The target is a bacterial glycine cleavage system H protein: MSDKKYSREHEWVETGADGIATIGITVHAQDALGDVVFVDLPEVGRVLAAGEVAGVVESVKAAADVYAPLSGEVTEVNEGLRNDPSLANSDPLGAGWFFRVRPSAPDEFGTLLDEPGYAEFVKSAS

The starting binder is a nanobody: QVQLVESGGGLVQAGGSLRLSCTASGYTSRIRSMAWYRQAPGKERELVAAIFIGDKTYYADSVKGRFTISRDNTKNTVSLQMDSLKPEDTAVYYCNARASLGGSFLAPDFWGQGTQVTVSS

Here is the predicted structure of the unmutated complex.
């Protein structure tokens, strides 16, 4: 069972042992977007509020905002993804990660869906 | 609502040049990116060039080095300079804009009515 949590905006969140949260887009999101050609990532050091637009994904057929699923300071962005946006399609849950934050409001984790909850959300929303 | 108006299409000889222009009006403050698509008879519409946040650009392989997209944010205008035109560039060219509007996962698209580009051999 994955330790990933999910937002209703189709981001995944995975927290490492150091408490840093890694954020990316789900398999569903990259499938709906199509071939990703550009990503806009937040600047390191930016303080995000949960629900704030942190970036943008652009594809050959569509675009989507990427929201912050948790409040916190951006500690790292995926330069590999910026240089090769197709990683969002080929490895969305791994090498295609977007940015990392240091969470500032731990109670926000309870707002996120687990994997079964996200699967149910996607099925009911489609 | 965003309205897009294209201009600059026409008939040109192979090897020639055209400059397309597209002006956006209405609720333009939420436009995140603008692009040019084209559709030749019997083919699907394809992305030709796009300009994103920070003036970052994308070009289809078939037009790289020949086409240049640029944007004037003060006039909400995007232009496509098309050089070294080939008969295979013949198509209806459509201006596209994508806005960040809440309530849906994918950003809504806005389209112009298109402008015909015809490249004669």
């Amino acid at each position: 069972m994955s330790d990933k949590k999910y937002s209703r905006e189709h981001e995944w969140v995975e927290t490492g042992a150091d408490g840093i949260a890694t954020i990316g887009i789900t398999v569903h999101a990259q499938d709906a977007l199509g071939d990703v050609v550009f990503v806009d990532l937040p600047e390191v050091g930016r303080v995000l509020a949960a629900g704030e637009v942190a970036g943008v994904v652009e594809s050959v057929k569509a675009a989507a905002d990427v929201y912050a699923p948790l409040s916190g300071e951006v500690t790292e962005v995926n330069e590999g993804l910026r240089n090769d946006p197709s990683l969002a399609n080929s490895d969305p849950l791994g090498a295609g990660w977007f940015f990392r934050v240091r969470p500032s409001a731990p109670d926000e984790f309870g707002t996120l869906l687990d994997e079964p909850g996200y699967a149910e959300f996607v099925k009911s929303a489609s | 609502q965003v309205q897009l108006v294209e201009s600059g299409g026409g008939l040109v000889q192979a090897g020639g040049s055209l400059r397309l222009s597209c002006t956006a009006s209405g609720y333009t403050s939420r436009i995140r990116s603008m692009a040019w698509y084209r559709q030749a008879p019997g083919k699907e519409r394809e992305l030709v060039a796009a300009i994103f946040i920070g003036d970052k650009t994308y070009y289809a392989d078939s037009v790289k080095g020949r086409f240049t997209i640029s944007r004037d944010n003060t006039k909400n205008t995007v232009s496509l300079q098309m050089d070294s035109l080939k008969p295979e560039d013949t198509a209806v060219y459509y201006c596209n804009a994508r806005a960040s509007l809440g309530g849906s996962f994918l950003a809504p698209d806005f389209w112009g009515q298109g402008t015909q580009v015809t490249v004669s051999s």

Residues are numbered sequentially along each chain, not by an antibody scheme. The target site combines strands bearing Val37, Phe38, Val56 and the acidic Asp40, Glu58 and Asp65, a loop from Val60 to Ala62, and a helical patch at Ala29, Ala32 and Leu33. The nanobody meets it with all three CDR loops and part of its framework. All structures and binding effects here come from computation, not measurement.

What happens on mutating leucine 106 to glutamate and aspartate 109 to asparagine in the binder's CDR3? The leucine rests against target Leu33 and Ala62, while the aspartate only grazes target Lys61.

Predicted binding is greatly reduced. No reliable pose emerges, so the cause is uncertain, but placing a charge against nonpolar side chains is probably costly.

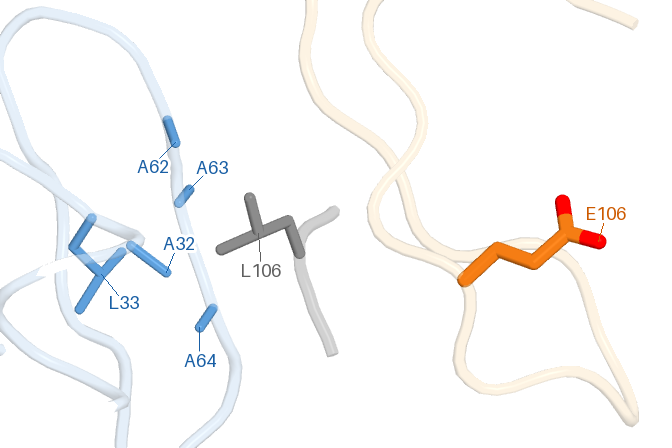
Leucine 106 to glutamate is overlaid on the earlier pose, with the old side chain gray, the new one orange, and target residues including Leu33 and Ala62 blue. Throughout, dashed lines are the polar contacts of just the one model drawn; a bond that most other predictions lack is treated as absent in the text.

How does a variant fare with serine 33 to proline in CDR1 and lysine 56 to histidine in CDR2? The serine hydrogen-bonds to target Glu58, and the lysine lies against target Phe38.

It underperforms badly in silico and cannot be placed with confidence. Proline lacks the hydroxyl and constrains the backbone, a plausible cause, though the histidine may share the blame.

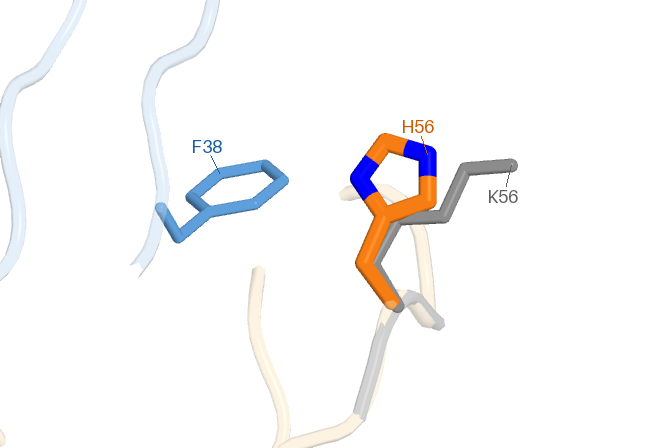
Lysine 56 to histidine is overlaid on the earlier pose beside target Phe38.

What about leucine 106 to glycine with alanine 107 to valine? The leucine touches target Leu33 and Ala62, and the alanine sits against target Ala63, their backbones hydrogen-bonded.

Predicted binding is reduced. Gly106 holds no lasting contact, and Val107 touches target Ala63 and Ala64 without the backbone bond. Binder Gly103 gains a hydrogen bond to target Tyr67, apparently too little to offset the losses.

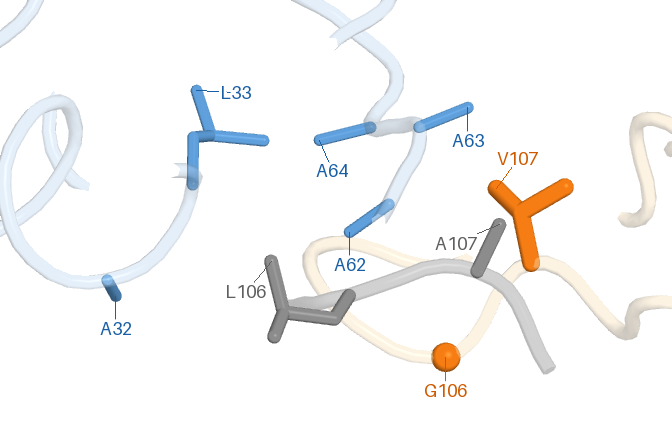
Leucine 106 to glycine and alanine 107 to valine appear with target Leu33, Ala62, Ala63 and Ala64.

What follows from tyrosine 58 to valine in CDR2 and arginine 98 to leucine in CDR3? The tyrosine contacts target Val37. The arginine forms a salt bridge with target Glu58, hydrogen-bonds to the target backbone at Ser59, Lys61 and Ala62, and leans on Ala62 and Ala63.

The variant underperforms by a wide margin in silico, with no dependable pose. Leucine cannot reproduce arginine's polar bonds, which likely matters, although the tyrosine ring is lost too.

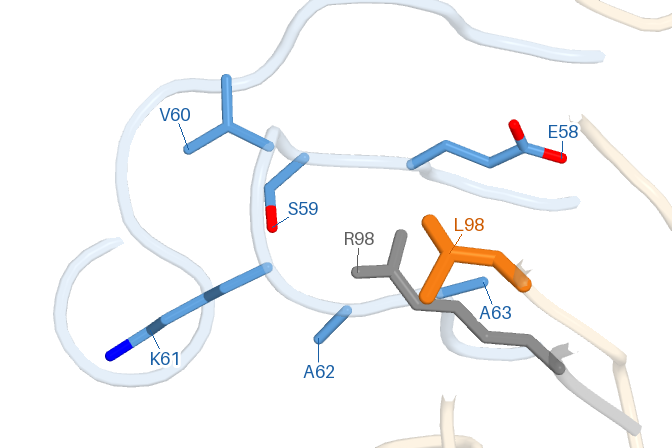
Arginine 98 to leucine is shown against target Glu58 through Ala63.

What is the effect of aspartate 55 to glycine in CDR2 with aspartate 109 to glutamate? Asp55 has no consistent target contact, and Asp109 brushes target Lys61.

Predicted binding is sharply reduced, and the modelled complex is unreliable. The sparse original contacts do not explain this.

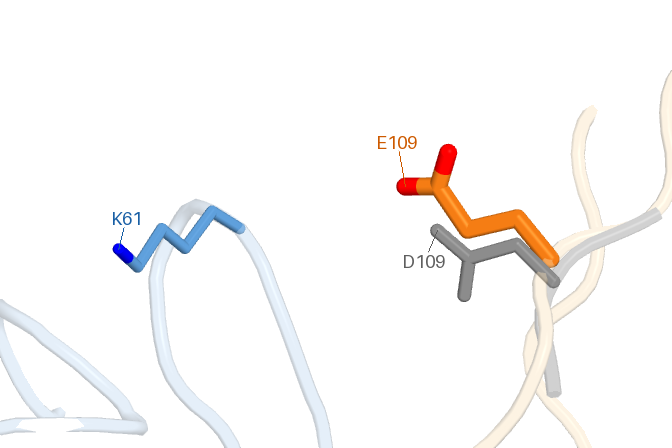
Aspartate 109 to glutamate is shown near target Lys61.

How does arginine 98 to tyrosine do alone, replacing the side chain that links target Glu58 to the neighboring loop backbone?

It strongly underperforms in silico and yields no trustworthy pose. A rigid, neutral ring presumably cannot stand in for a flexible cation with several hydrogen-bond donors. The starting sequence remains the working design.

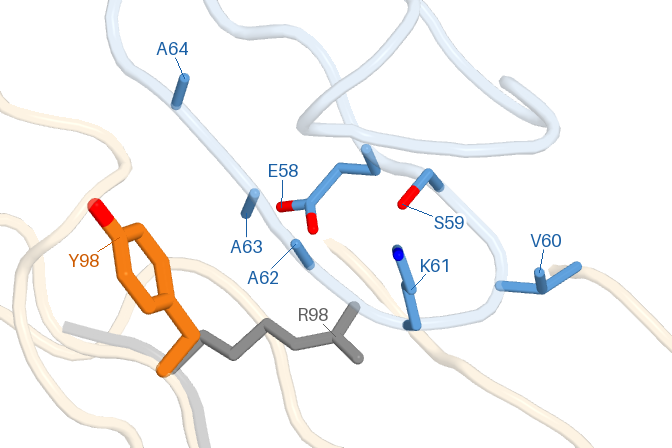
Arginine 98 to tyrosine is overlaid on the earlier pose beside target Glu58 through Ala64.

What comes of serine 100 to lysine and alanine 107 to tyrosine, both in CDR3? The serine hydrogen-bonds to target Asp65, while the alanine touches target Ala63 and pairs with its backbone.

Predicted binding is improved, and this becomes the working design. Lys100 forms a salt bridge with target Asp65 and a hydrogen bond with target Tyr67. Tyr107 keeps the backbone pairing, covers target Ala63 through Asp65, and hydrogen-bonds to Asp65. The complementary charge, the broader packing or both could be responsible.

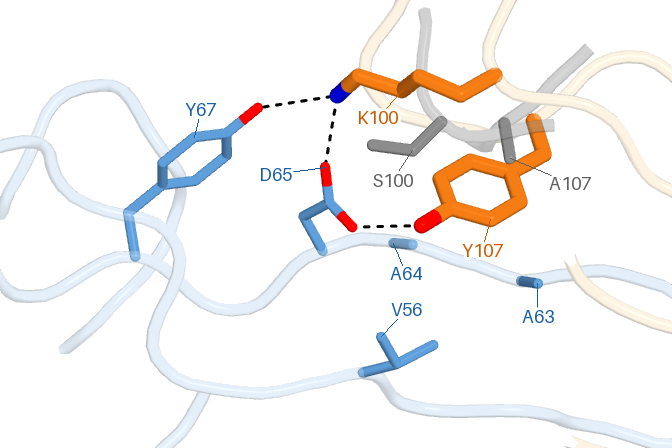
Serine 100 to lysine and alanine 107 to tyrosine appear with target Val56, Ala63, Asp65 and Tyr67.

What if the next variant takes leucine 106 to tryptophan and tyrosine 107 to lysine? The leucine meets target Leu33 and Ala62, and the tyrosine lies along target Ala63 through Asp65.

Predicted binding is much reduced. Trp106 adds contact with target Ala32, and Lys107 forms a salt bridge with target Asp65, but binder Lys100 loses its own. The lysines may compete for one partner, and the missing tyrosine ring or bulky tryptophan may add to the cost.

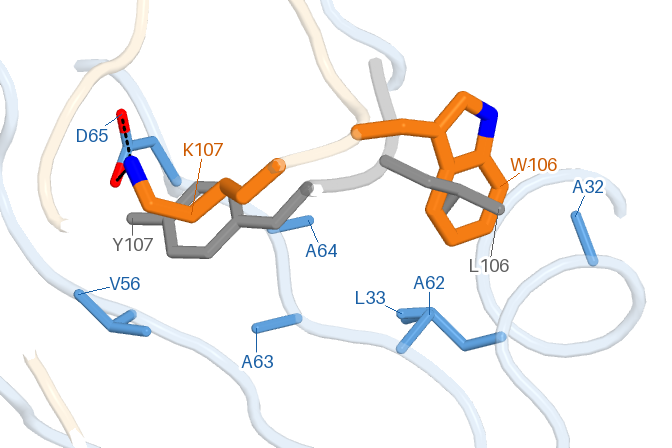
Leucine 106 to tryptophan and tyrosine 107 to lysine appear with target Ala32, Leu33, Ala63 and Asp65.

What does aspartate 109 to glutamine do, given the aspartate's glancing contact with target Lys61?

The variant outperforms the working design in silico and replaces it. Gln109 hydrogen-bonds to the backbone of target Lys61, while binder Arg98 gives up its bond there. A longer, neutral amide seems to suit this loop, since it can reach the backbone and donate a hydrogen bond.

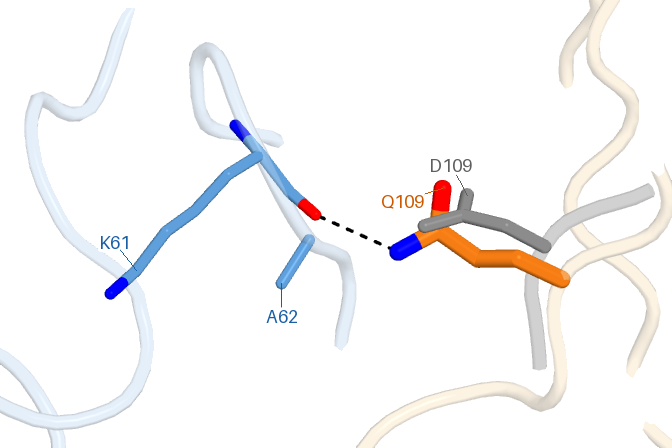
Aspartate 109 to glutamine is shown with target Lys61 and Ala62.

How does the design respond to phenylalanine 52 to arginine in CDR2 and tyrosine 107 to aspartate? The phenylalanine nestles against target Val37, Phe38 and Glu58, and the tyrosine now spans target Val56 and Ala63 through Asp65.

Predicted binding is severely reduced, leaving no credible pose. Two packing rings are gone, and the new aspartate may repel target Asp65, but these effects cannot be separated.

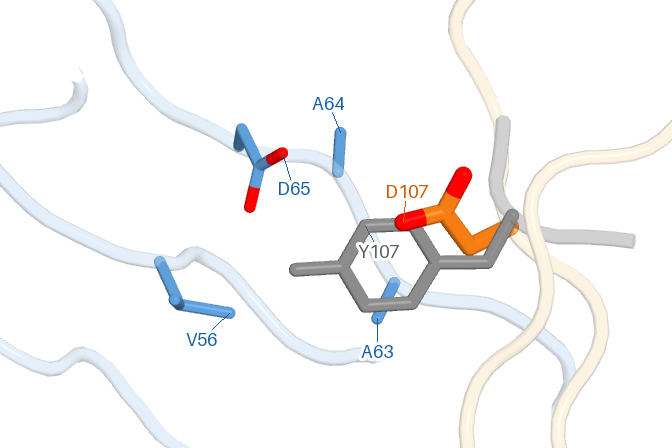
Tyrosine 107 to aspartate is shown with target Val56 and Ala63 through Asp65.

And isoleucine 53 to aspartate in CDR2, with tyrosine 107 to isoleucine? Both old residues touch target Val56, and the tyrosine also covers target Ala63 through Asp65.

This pair underperforms in silico. Asp53 puts a negative charge near target Asp40, while Ile107 keeps the backbone bond to target Ala63 but misses Val56 and Asp65. Repulsion and lost coverage are both plausible causes.

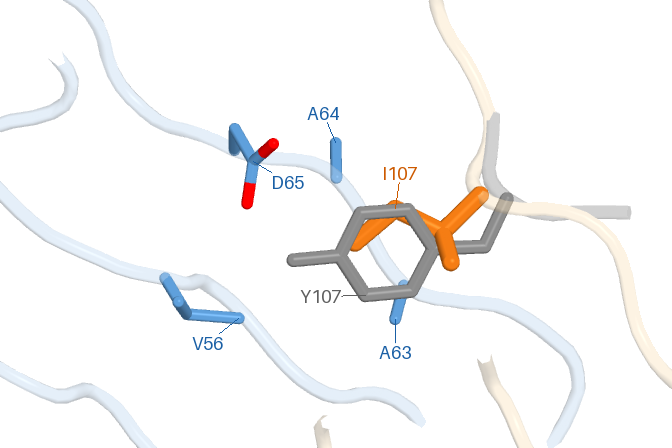
Tyrosine 107 to isoleucine is shown with target Val56 and Ala63 through Asp65.

What results from glycine 103 to arginine and proline 108 to aspartate, at CDR3 positions with no persistent target contact?

Predicted binding is improved, and both mutations join the working design. Neither new residue settles against the target, and binder Lys100 loses its salt bridge to target Asp65, so the contacts do not explain the gain. Altered loop shape or longer-range electrostatics might.

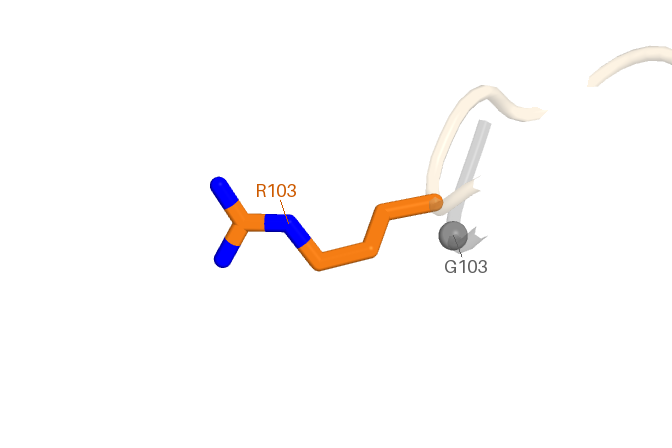
Glycine 103 to arginine is shown with no target residue close enough to draw.

How do phenylalanine 105 to leucine and tyrosine 107 to alanine fare together? In CDR3, the phenylalanine sits among target His10, Ala29, Ala32, Leu33 and Ala64, while the tyrosine covers target Val56 and Ala63 through Asp65.

The variant underperforms in silico. Leu105 reaches only target His10 and Ala29, and Ala107 only target Ala63. The smaller side chains probably leave too much surface uncovered.

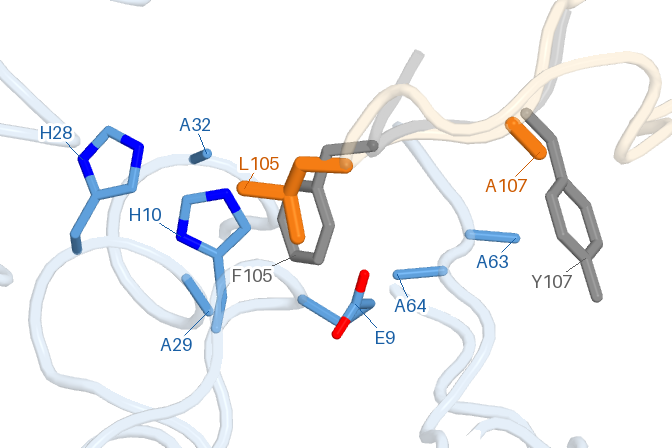
Phenylalanine 105 to leucine and tyrosine 107 to alanine appear with target His10, Ala29, Ala32, Ala63 and Ala64.

What does arginine 98 to leucine do by itself? Here the arginine pairs with target Glu58 and hydrogen-bonds to the target backbone at Ser59, Val60 and Ala62.

Predicted binding is greatly reduced. Leu98 merely touches target Ala62, and although binder Lys100 regains its salt bridge to target Asp65, that appears a poor substitute for the arginine's polar network.

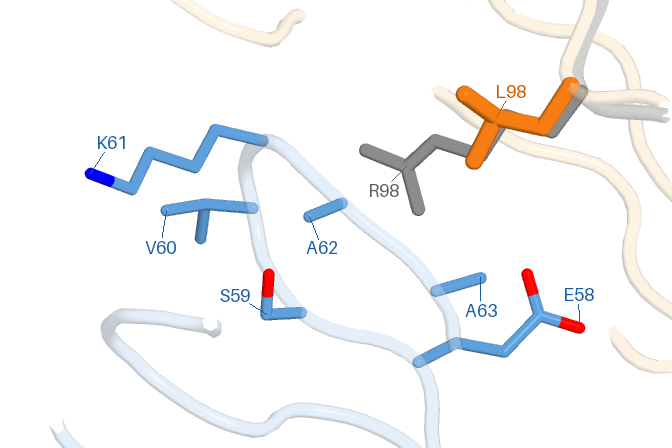
Arginine 98 to leucine is shown beside target Glu58 through Ala63.

What about glutamine 109 to tyrosine, replacing the amide bonded to the backbone of target Lys61?

In silico, it underperforms the working design. Tyr109 lies against target Lys61 and Ala62 and bonds to the Ala62 backbone, but binder Arg98 loses its bonds to target Ser59 and Val60. The ring may win its contacts by displacing a more useful neighbor.

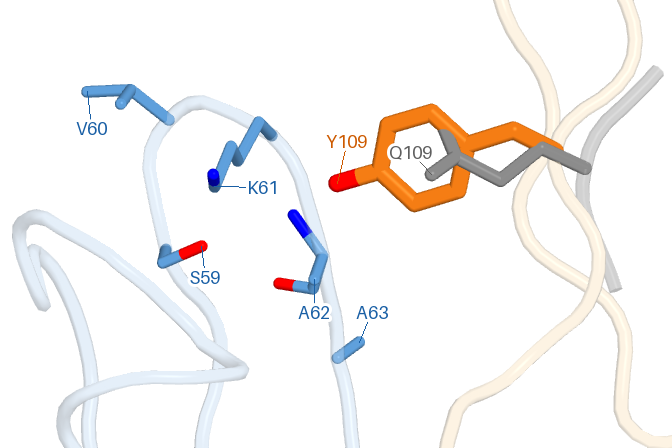
Glutamine 109 to tyrosine is shown with target Ser59 through Ala63.

What happens with phenylalanine 105 to tyrosine and tyrosine 107 to lysine? The phenylalanine contacts the target's helical patch, His10 and Ala64, and the tyrosine spans target Val56 and Ala63 through Asp65.

Predicted binding is reduced. Tyr105 loses target Ala32, while Lys107 gains a salt bridge with target Asp65 but loses Val56. The charge pair may not repay the lost ring, and the added hydroxyl may suit the largely nonpolar patch poorly.

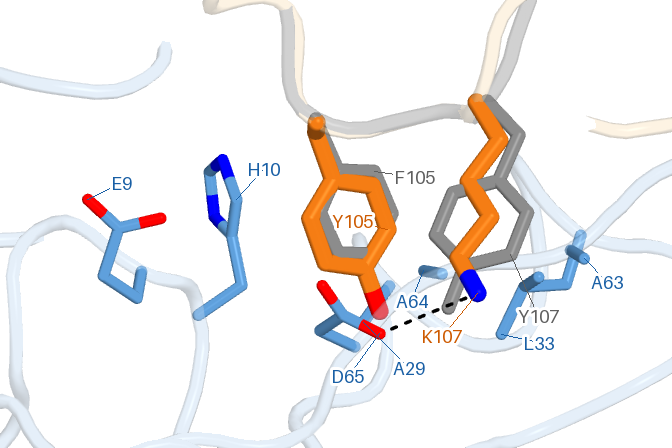
Phenylalanine 105 to tyrosine and tyrosine 107 to lysine appear with target His10, Ala29, Leu33, Ala64 and Asp65.

How does arginine 98 to glycine fare, at the position bonded to target Glu58 and the backbone of Ser59, Val60 and Ala62?

It underperforms heavily in silico. Gly98 makes no stable contact, binder Ser33 loses its bond to target Glu58, and framework Tyr37 and Leu47 let go of target Val60. New contacts appear elsewhere, suggesting that the nanobody shifts without the arginine.

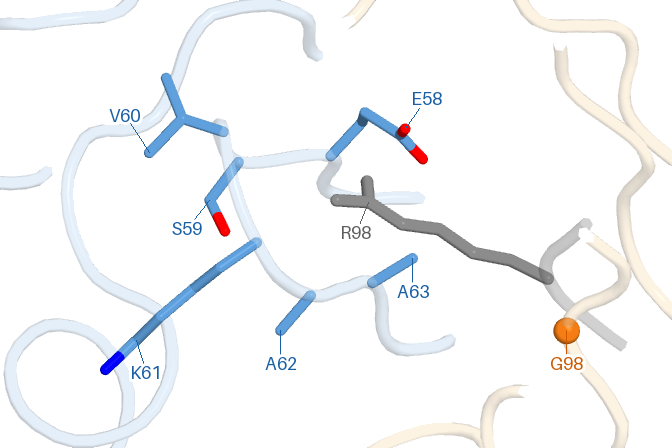
Arginine 98 to glycine is shown beside target Glu58 through Ala63.

The best design carries serine 100 to lysine, glycine 103 to arginine, alanine 107 to tyrosine, proline 108 to aspartate and aspartate 109 to glutamine. Its predicted binding is greatly improved over the start, and its interface is modelled with confidence.

Its sequence is: QVQLVESGGGLVQAGGSLRLSCTASGYTSRIRSMAWYRQAPGKERELVAAIFIGDKTYYADSVKGRFTISRDNTKNTVSLQMDSLKPEDTAVYYCNARAKLGRSFLYDQFWGQGTQVTVSS

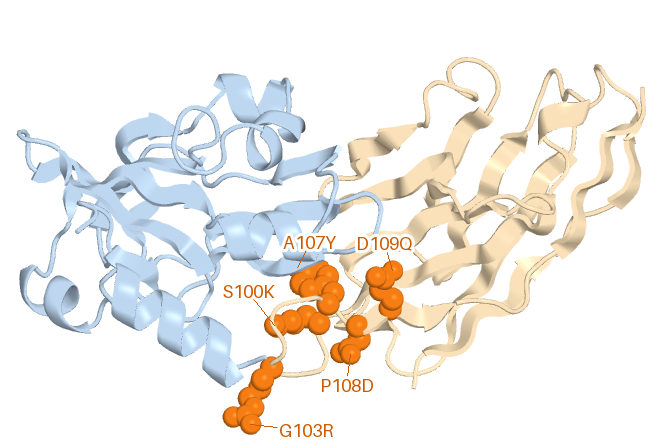
The whole complex shows the target in pale blue and the binder in pale orange, with side chains that differ from the start as orange spheres.

The predictions most clearly favor arginine at binder position 98, joining target Glu58 to the adjacent loop backbone; leucine, tyrosine and glycine each greatly reduce predicted binding. Nearby, binder Ser33 also bonds to Glu58, and framework Tyr37 and Leu47 hold target Val60. At binder position 109, glutamine is favored over aspartate or tyrosine for reaching the target's Lys61 backbone.

The predictions also favor broad packing, though this evidence comes from paired mutations: binder Phe52 on target Val37 and Phe38, binder Phe105 and Leu106 at the helical patch, and binder Tyr107 along target Ala63 through Asp65 with its backbone bond intact. Binder Lys100, Arg103 and Asp108 end without steady contacts, so their roles are unclear, and the salt bridge to target Asp65 comes from binder Arg32.

The computed results argue against shrinking the packing residues or swapping them for charged ones, placing acids beside target Asp40 or Asp65, and adding contacts at the expense of binder Arg98's hydrogen bonds.